# Mutating a minibinder against the toxin RelE

The target is the addiction module toxin RelE from unclassified Candidatus Peregrinibacteria.

Target sequence: MQILFSGHFLSQINKLEKKFKSVKRDILDCLRVFNVESAVHIGKGIYKIRISSSDMNKGKSGAFRSYVYVKLAKQILVPLCIYLKSERESISIGEITYFAKKAKEEFLDYL

Starting binder: MKIRVKNIDPQIYFERASDIVDELLKRYGVDVRIKILPDDPEPISEEEMVPKRELSEEEKEELRRIYRERVLG

Modelled complex:
């Protein structure tokens, strides 16, 4: 799938990189092998992703949470947001919907 | 301004290009977008720099110099 990174999402991962030096590698590795058929769909083409941190102790998995928008007909994946699970219990549907709206506006020519 | 790169590993390109995102936005008001293409025997990555204001020719040349030095180099 083609992956489109907004400046907003890139800024979020830059903040995470301050503590997790391998986060960019971990994110891209995860997204490049994304399989929509086995992914957790939360509605309207948005999927929840668990991303393991290679900087964390053995036995910890899914340190990061991310939501992605998938346009299957175009084979396009747009990461919407990412956060550290230990710092944030959950993200609201309204916030996810807002990020999806912004991503669709930003990448209109691709979607 | 679009920049297309064919001969750099997508992971290396992603790391280098993403490293300058916050700086370019803060200093020049430029929003950086990155595209990673799938399943290409030759890696293809694309960066789009979207200014939020008019840039002088001097500023445009400085952005090209930063890209050459920080992302390609």
């Amino acid at each position: 799938m083609q992956i489109l990174f907004s400046g907003h999402f890139l800024s979020q991962i830059n903040k995470l990189e301050k503590k997790f030096k391998s986060v960019k590698r971990d994110i891209l590795d995860c997204l490049r092998v994304f399989n929509v058929e086995s992914a957790v769909h939360i509605g309207k083409g948005i999927y929840k992703i668990r991303i393991s941190s290679s900087d964390m102790n053995k036995g910890k998995s899914g340190a990061f949470r991310s939501y992605v928008y998938v346009k299957l007909a175009k084979q396009i994946l747009v990461p919407l947001c990412i956060y550290l699970k230990s710092e944030r219990e959950s993200i609201s549907i309204g916030e996810i919907t807002y990020f999806a709206k912004k991503a669709k506006e930003e990448f209109l020519d691709y979607l | 301004m679009k920049i297309r790169v064919k001969n750099i590993d997508p992971q290396i390109y992603f790391e280098r290009a993403s490293d300058i995102v916050d700086e370019l936005l803060k200093r020049y008001g430029v929003d950086v977008r990155i595209k990673i293409l799938p399943d290409d025997p030759e890696p293809i990555s694309e960066e789009e720099m979207v200014p939020k204001r008019e840039l002088s020719e001097e500023e445009k040349e400085e952005l090209r110099r930063i890209y050459r030095e920080r992302v390609l180099g």

All structures and outcomes here were computed rather than measured, so real binding may differ.

## The first helix and the pairing strand

The first variant carried p.Pro10Asp, at a proline in the binder's first helix that rested against the target's Arg32. Predicted binding under this mutation was severely impaired, and the binder could not be placed reliably. An aspartate near an arginine looks attractive, but it probably could not replace the ring's packing or its restraint on the backbone.

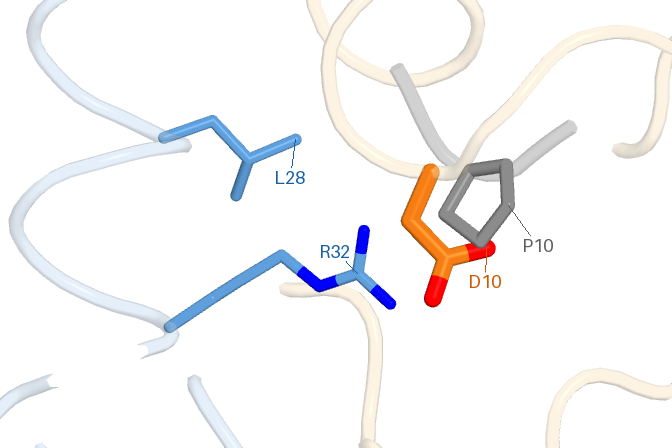
The p.Pro10Asp variant overlaid on the baseline pose, with the old side chain gray, the new one orange, and target residues Leu28 and Arg32 blue. The close-ups each come from a single predicted structure, whose polar contacts are dashed; the text goes by what most predictions agree on, which may be fewer bonds.

Next, p.Ile34Leu and p.Ile36Gly were combined in the binder's second strand. Ile34 paired backbone to backbone with the target's Phe5 and touched its Phe5 and Leu10, while Ile36 paired with the target's Ile3 and touched its Phe5 and Leu28. For this variant, modelled affinity declined sharply, leaving no dependable pose. Beta-branched residues favor strands, so losing both may have loosened the pairing, though neither mutation can be blamed alone.

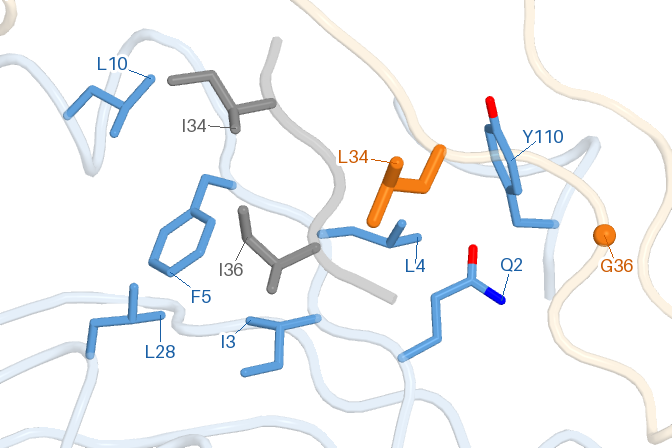
Mutations p.Ile34Leu and p.Ile36Gly on the baseline pose, with target residues including Ile3, Phe5, Leu10 and Leu28.

With p.Pro10Gln, the proline beside the target's Arg32 became a neutral, polar residue. Binding-wise, the variant was predicted to be much worse, and its placement was uncertain. Since both an acid and an amide fared badly, losing proline is a likelier cause than adding charge.

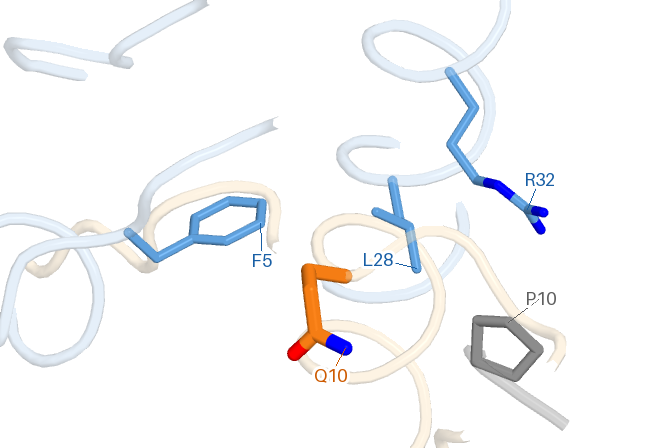
Mutation p.Pro10Gln on the baseline pose, beside the target's Phe5, Leu28 and Arg32.

The mutation p.Phe14Glu replaced a helix residue whose ring lay among the target's Phe5, Leu10, Ile13, Lys24 and Leu28. As far as computed binding went, it was highly detrimental. No credible complex emerged, probably because a carboxylate is costly to bury in such a greasy pocket and cannot fill it as a ring does.

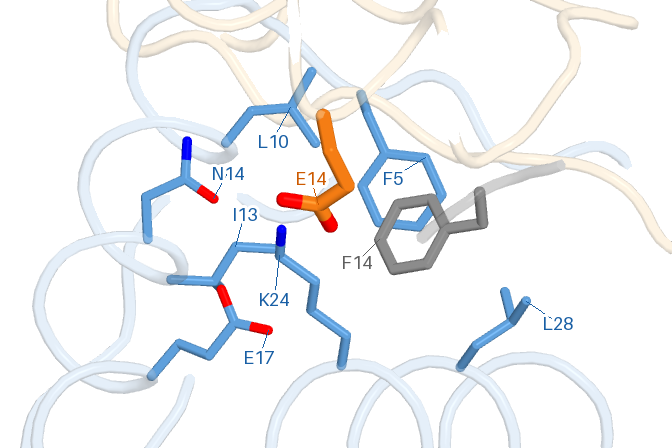
Mutation p.Phe14Glu on the baseline pose, with target residues including Phe5, Leu10, Ile13, Lys24 and Leu28.

Back on the strand, p.Arg33His came with p.Ile36Asn. Arg33 had formed a salt bridge with the target's Glu106 and leaned on its Phe107, while Ile36 supplied backbone pairing and nonpolar contact. Binding under the pair was predicted to be greatly impaired, with no trustworthy pose. Histidine is shorter than arginine and mostly uncharged, and asparagine is a poor strand former, so either could have contributed.

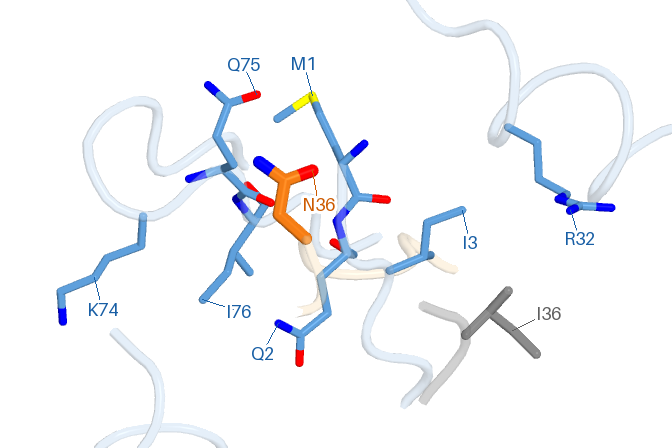
Mutation p.Ile36Asn on the baseline pose, with target residues including Met1, Gln2, Ile3 and Arg32.

In p.Ser18Glu, the residue replaced was a helix serine that hydrogen-bonded to the target's Lys24 and, through its own backbone, to the target's Asn14. Expected affinity fell steeply, and the binder's position became unclear. Glutamate could in principle pair with lysine, but it may be too large where the helix runs so close to the target.

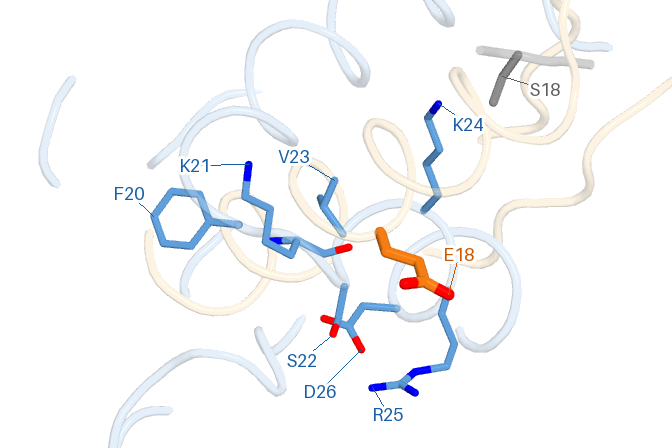
Mutation p.Ser18Glu on the baseline pose, with the target's Phe20 through Asp26.

The strand mutation p.Lys35Arg altered a residue that hydrogen-bonded to the target's Gln2 and lay against its Leu4 and Tyr110. Binding-wise, the variant was predicted to be improved, and it became the baseline. Arg35 kept the same partners, while the binder's Leu37 largely lost contact with the target's Gln2. The flat guanidinium group might suit this surface, but the contacts do not explain the gain.

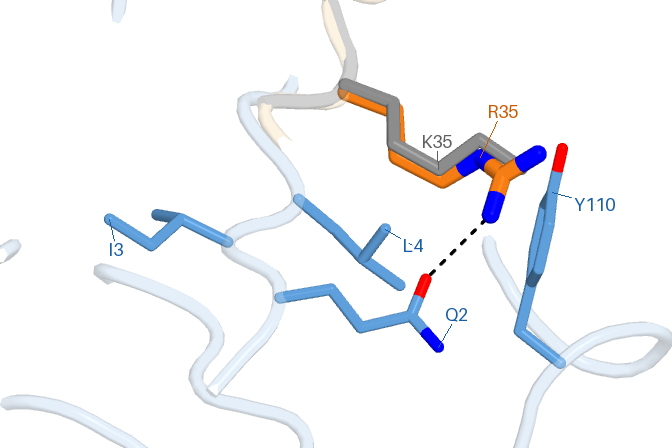
Mutation p.Lys35Arg with the target's Gln2, Ile3, Leu4 and Tyr110.

On this baseline, p.Phe14Glu was tried again, removing the ring from the pocket around the target's Phe5 and Leu28. For modelled binding it was again very detrimental, and no reliable pose was found. Arg35 apparently could not compensate for the lost hydrophobic packing.

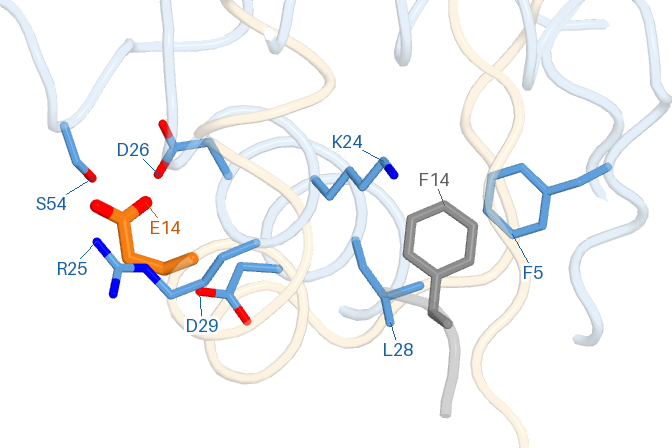
Mutation p.Phe14Glu on the Arg35 baseline's pose, with target residues including Phe5, Lys24 and Leu28.

## Beside the target's N-terminus

The mutations p.Leu37Ile and p.Pro38Glu came together where the strand runs into a loop. Leu37 only grazed the target's Gln2, and Pro38 sat against the target's Met1 and Gln2. Predicted binding was improved, and both were carried forward. Ile37 now packed against that glutamine, while Glu38 touched the target's Met1, made a backbone hydrogen bond with it and formed a salt bridge with the target's Arg32. Meanwhile, the binder's Asp39 lost its own bridge to that arginine, and Ile36 lost contact with the target's Phe5. Unlike proline, glutamate has a backbone NH to donate, which may have extended the strand pairing, though this variant alone cannot apportion the credit.

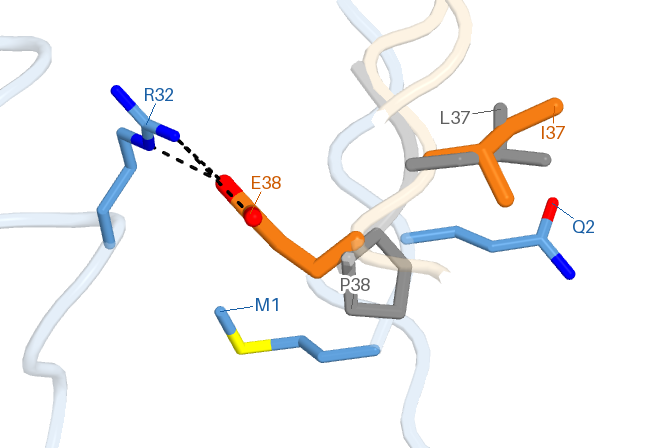
Mutations p.Leu37Ile and p.Pro38Glu with the target's Met1, Gln2 and Arg32.

Then p.Ile37Leu reverted only the residue lying against the target's Gln2. For this variant, computed affinity declined. Leucine still touched the same glutamine, so isoleucine's advantage may lie in its preference for strand geometry.

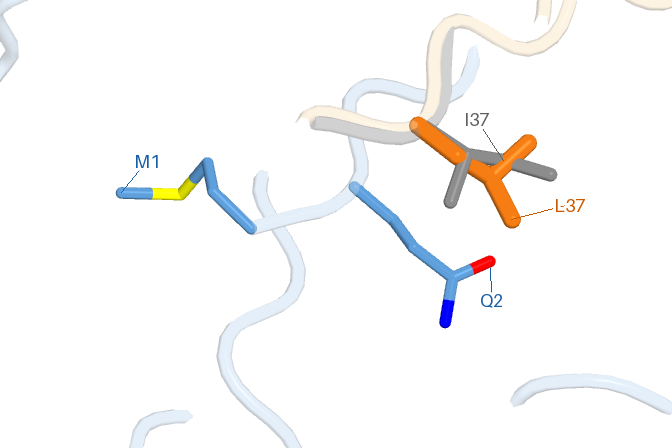
Mutation p.Ile37Leu with the target's Met1 and Gln2.

## The helix's polar positions and the loop

The helix mutation p.Asp19His replaced an aspartate that formed a salt bridge with the target's Lys24 but also sat near the like-charged target residue Glu17. Binding-wise, the variant was predicted to be badly impaired, and it had no well-defined pose. The salt bridge was probably worth more than any relief from repulsion.

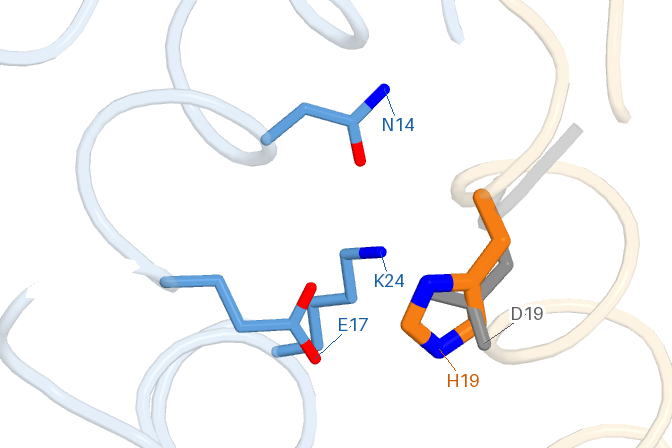
Mutation p.Asp19His with the target's Asn14, Glu17 and Lys24.

With p.Glu42Asp, a loop residue that had no lasting target contact was shortened. As far as expected binding went, this was neutral, and the baseline kept Glu42. Asp42 made no stable contact either, as might be expected of a conservative swap off the interface. The binder's Arg33 lost a hydrogen bond to the backbone of the target's Glu106, at no evident cost.

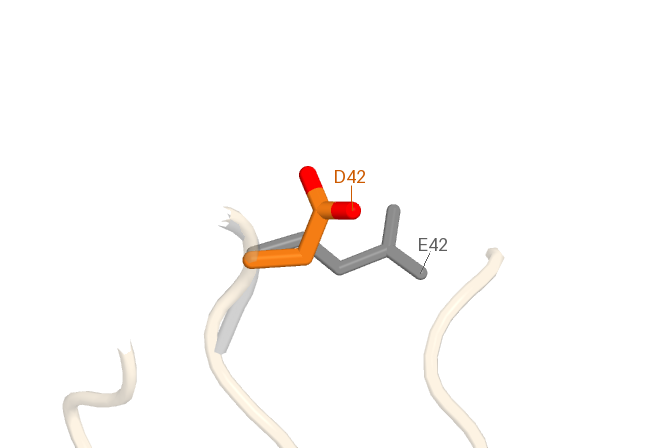
Mutation p.Glu42Asp, with no target residue near enough to draw.

The mutation p.Ser18Val returned to the serine bonded to the target's Asn14 and Lys24. Modelled binding was heavily impaired. Valine touched the target's Ile13, Asn14 and Lys24, and the binder's Ile36 regained contact with the target's Phe5, but the serine's hydrogen bonds were gone. Together with the glutamate result, this suggests that the site needs a residue both small and polar.

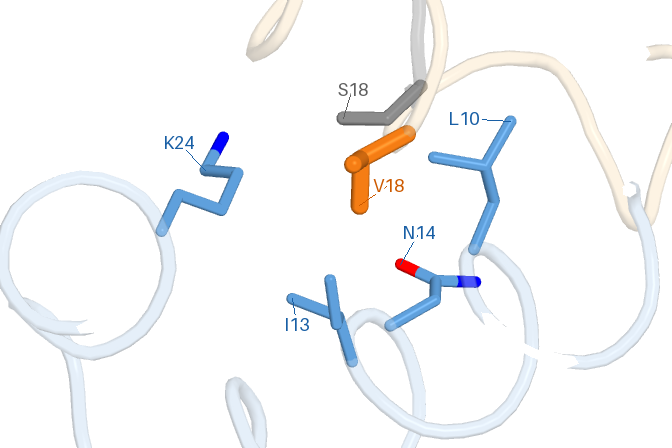
Mutation p.Ser18Val with the target's Leu10, Ile13, Asn14 and Lys24.

In p.Gln11Phe, the outgoing helix glutamine had hydrogen-bonded to the backbone of the target's Lys24 and touched its Arg25 and Leu28. Predicted affinity dropped a long way. Phenylalanine lay against these same residues without the hydrogen bond. The binder's Pro10 also lost its packing with the target's Arg32, as did Glu15 and Ser18 with the target's Lys24, suggesting that the bulky ring had displaced the helix.

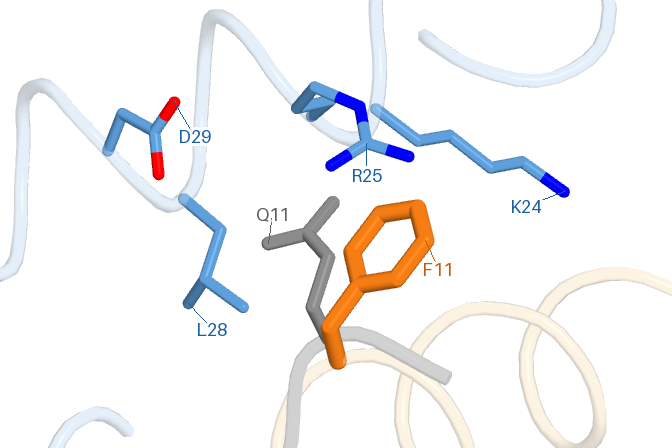
Mutation p.Gln11Phe with the target's Lys24, Arg25, Leu28 and Asp29.

Another variant combined p.Ile12Glu, at a helix position with no consistent target contact, and p.Glu38Pro, at the loop residue engaging the target's Met1 and Arg32. Binding-wise, it was computed to be impaired. Glu12 found no steady partner, and Pro38 merely touched that arginine, without the salt bridge or the backbone bond. The binder's Pro10 lost contact with the arginine, while Ile36 again reached the target's Phe5. Losing Glu38's bonds is a plausible cause, but an effect of Glu12 on the helix cannot be excluded.

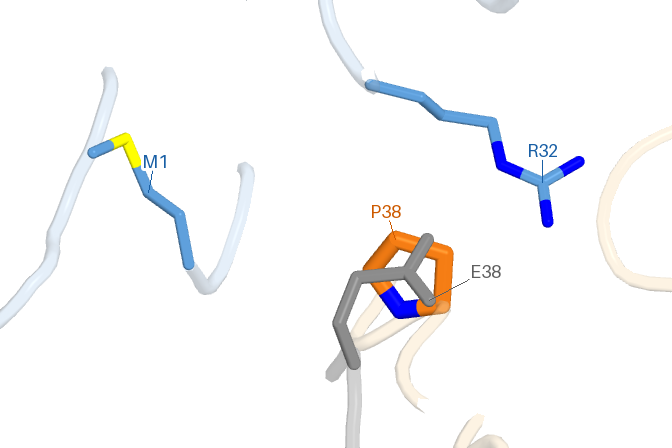
Mutation p.Glu38Pro with the target's Met1 and Arg32.

## The second and third strands

The mutation p.Glu47Met changed a residue in the binder's third strand that had no persistent contact with the target. For predicted binding it was strongly beneficial, and it joined the baseline. Met47 had no such contact either, so the interface offers no direct explanation. Trading a charge for a nonpolar side chain may have steadied the binder's own fold.

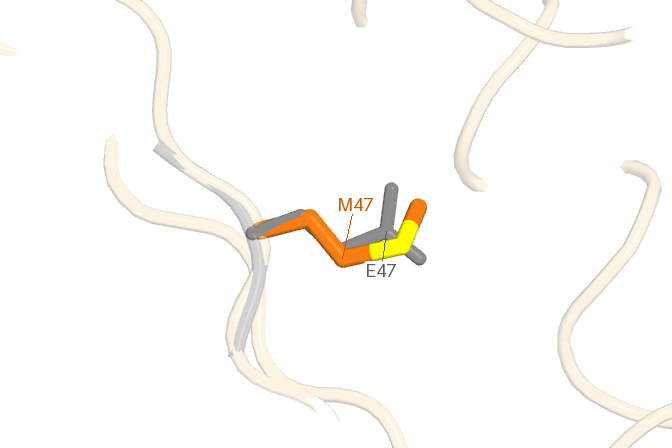
Mutation p.Glu47Met, with no target residue within drawing range.

Next, p.Ile36Gly was tried alone, at a residue whose only steady contact was now its backbone pairing with the target's Ile3. Binding under this mutation was predicted to be severely impaired. Glycine retained the hydrogen bond, so the loss probably reflects a floppier strand or missing nonpolar bulk. That would also fit the earlier double variants containing Gly36 or Asn36.

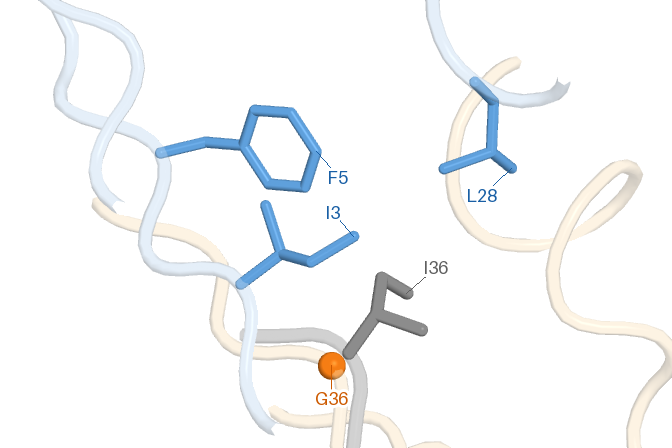
Mutation p.Ile36Gly with the target's Ile3, Phe5 and Leu28.

With p.Arg35Val, the binder gave up the arginine that bonded to the target's Gln2 and lay across its Leu4 and Tyr110. Modelled affinity held about steady, and the baseline kept Arg35. Valine lost the hydrogen bond but preserved the packing. Positive charge therefore seems dispensable here, perhaps because valine's strand preference offsets the loss.

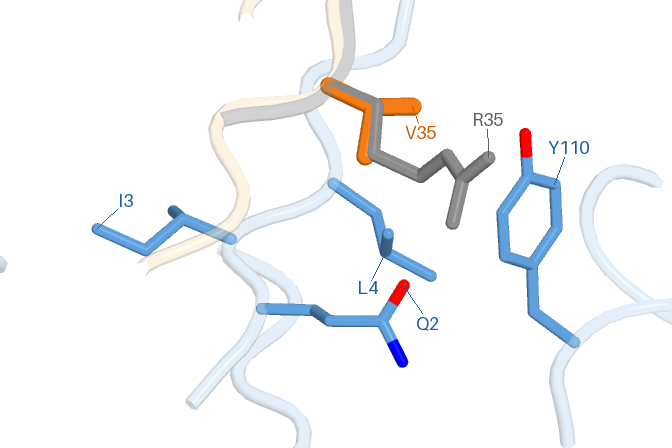
Mutation p.Arg35Val with the target's Gln2, Ile3, Leu4 and Tyr110.

## The whole interface

The best design carried p.Lys35Arg, p.Leu37Ile, p.Pro38Glu and p.Glu47Met. It had a confidently modelled interface and was predicted to bind far better than the starting binder.

Final binder: MKIRVKNIDPQIYFERASDIVDELLKRYGVDVRIRIIEDDPEPISEMEMVPKRELSEEEKEELRRIYRERVLG

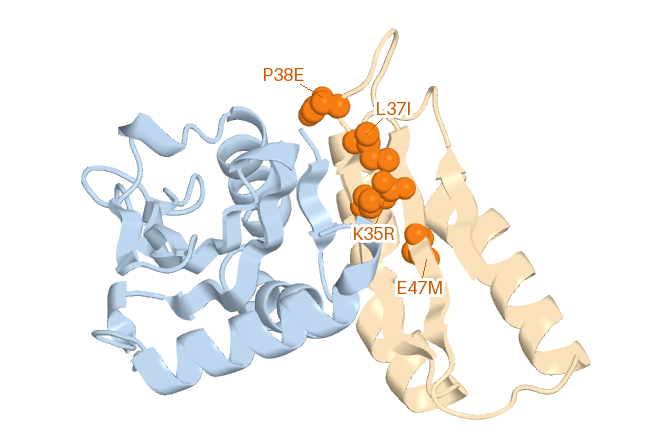
The final complex, with the target pale blue, the binder pale orange and side chains that differ from the start as orange spheres.

The predictions favor a binder that pairs a strand with RelE's N-terminal strand and lays a helix over the neighboring hydrophobic pocket. On the binder's helix, they favor aromatic Phe14 in that pocket, rigid Pro10, hydrogen-bonding Gln11, small polar Ser18 and acidic Asp19 opposite the target's Lys24.

Along the binder's strand, they favor keeping beta-branched isoleucines at 36 and 37, and probably Ile34 and Arg33, which were changed only alongside other mutations. Position 35 should cover the target's Leu4 and Tyr110, as arginine and valine both did. Glu38 appears useful for reaching the target's Met1 backbone and Arg32, and away from the contact surface methionine is preferred to glutamate at 47. The changes to avoid are an acid in the pocket, glycine in the paired strand, and trading the helix's hydrogen bonds for nonpolar bulk.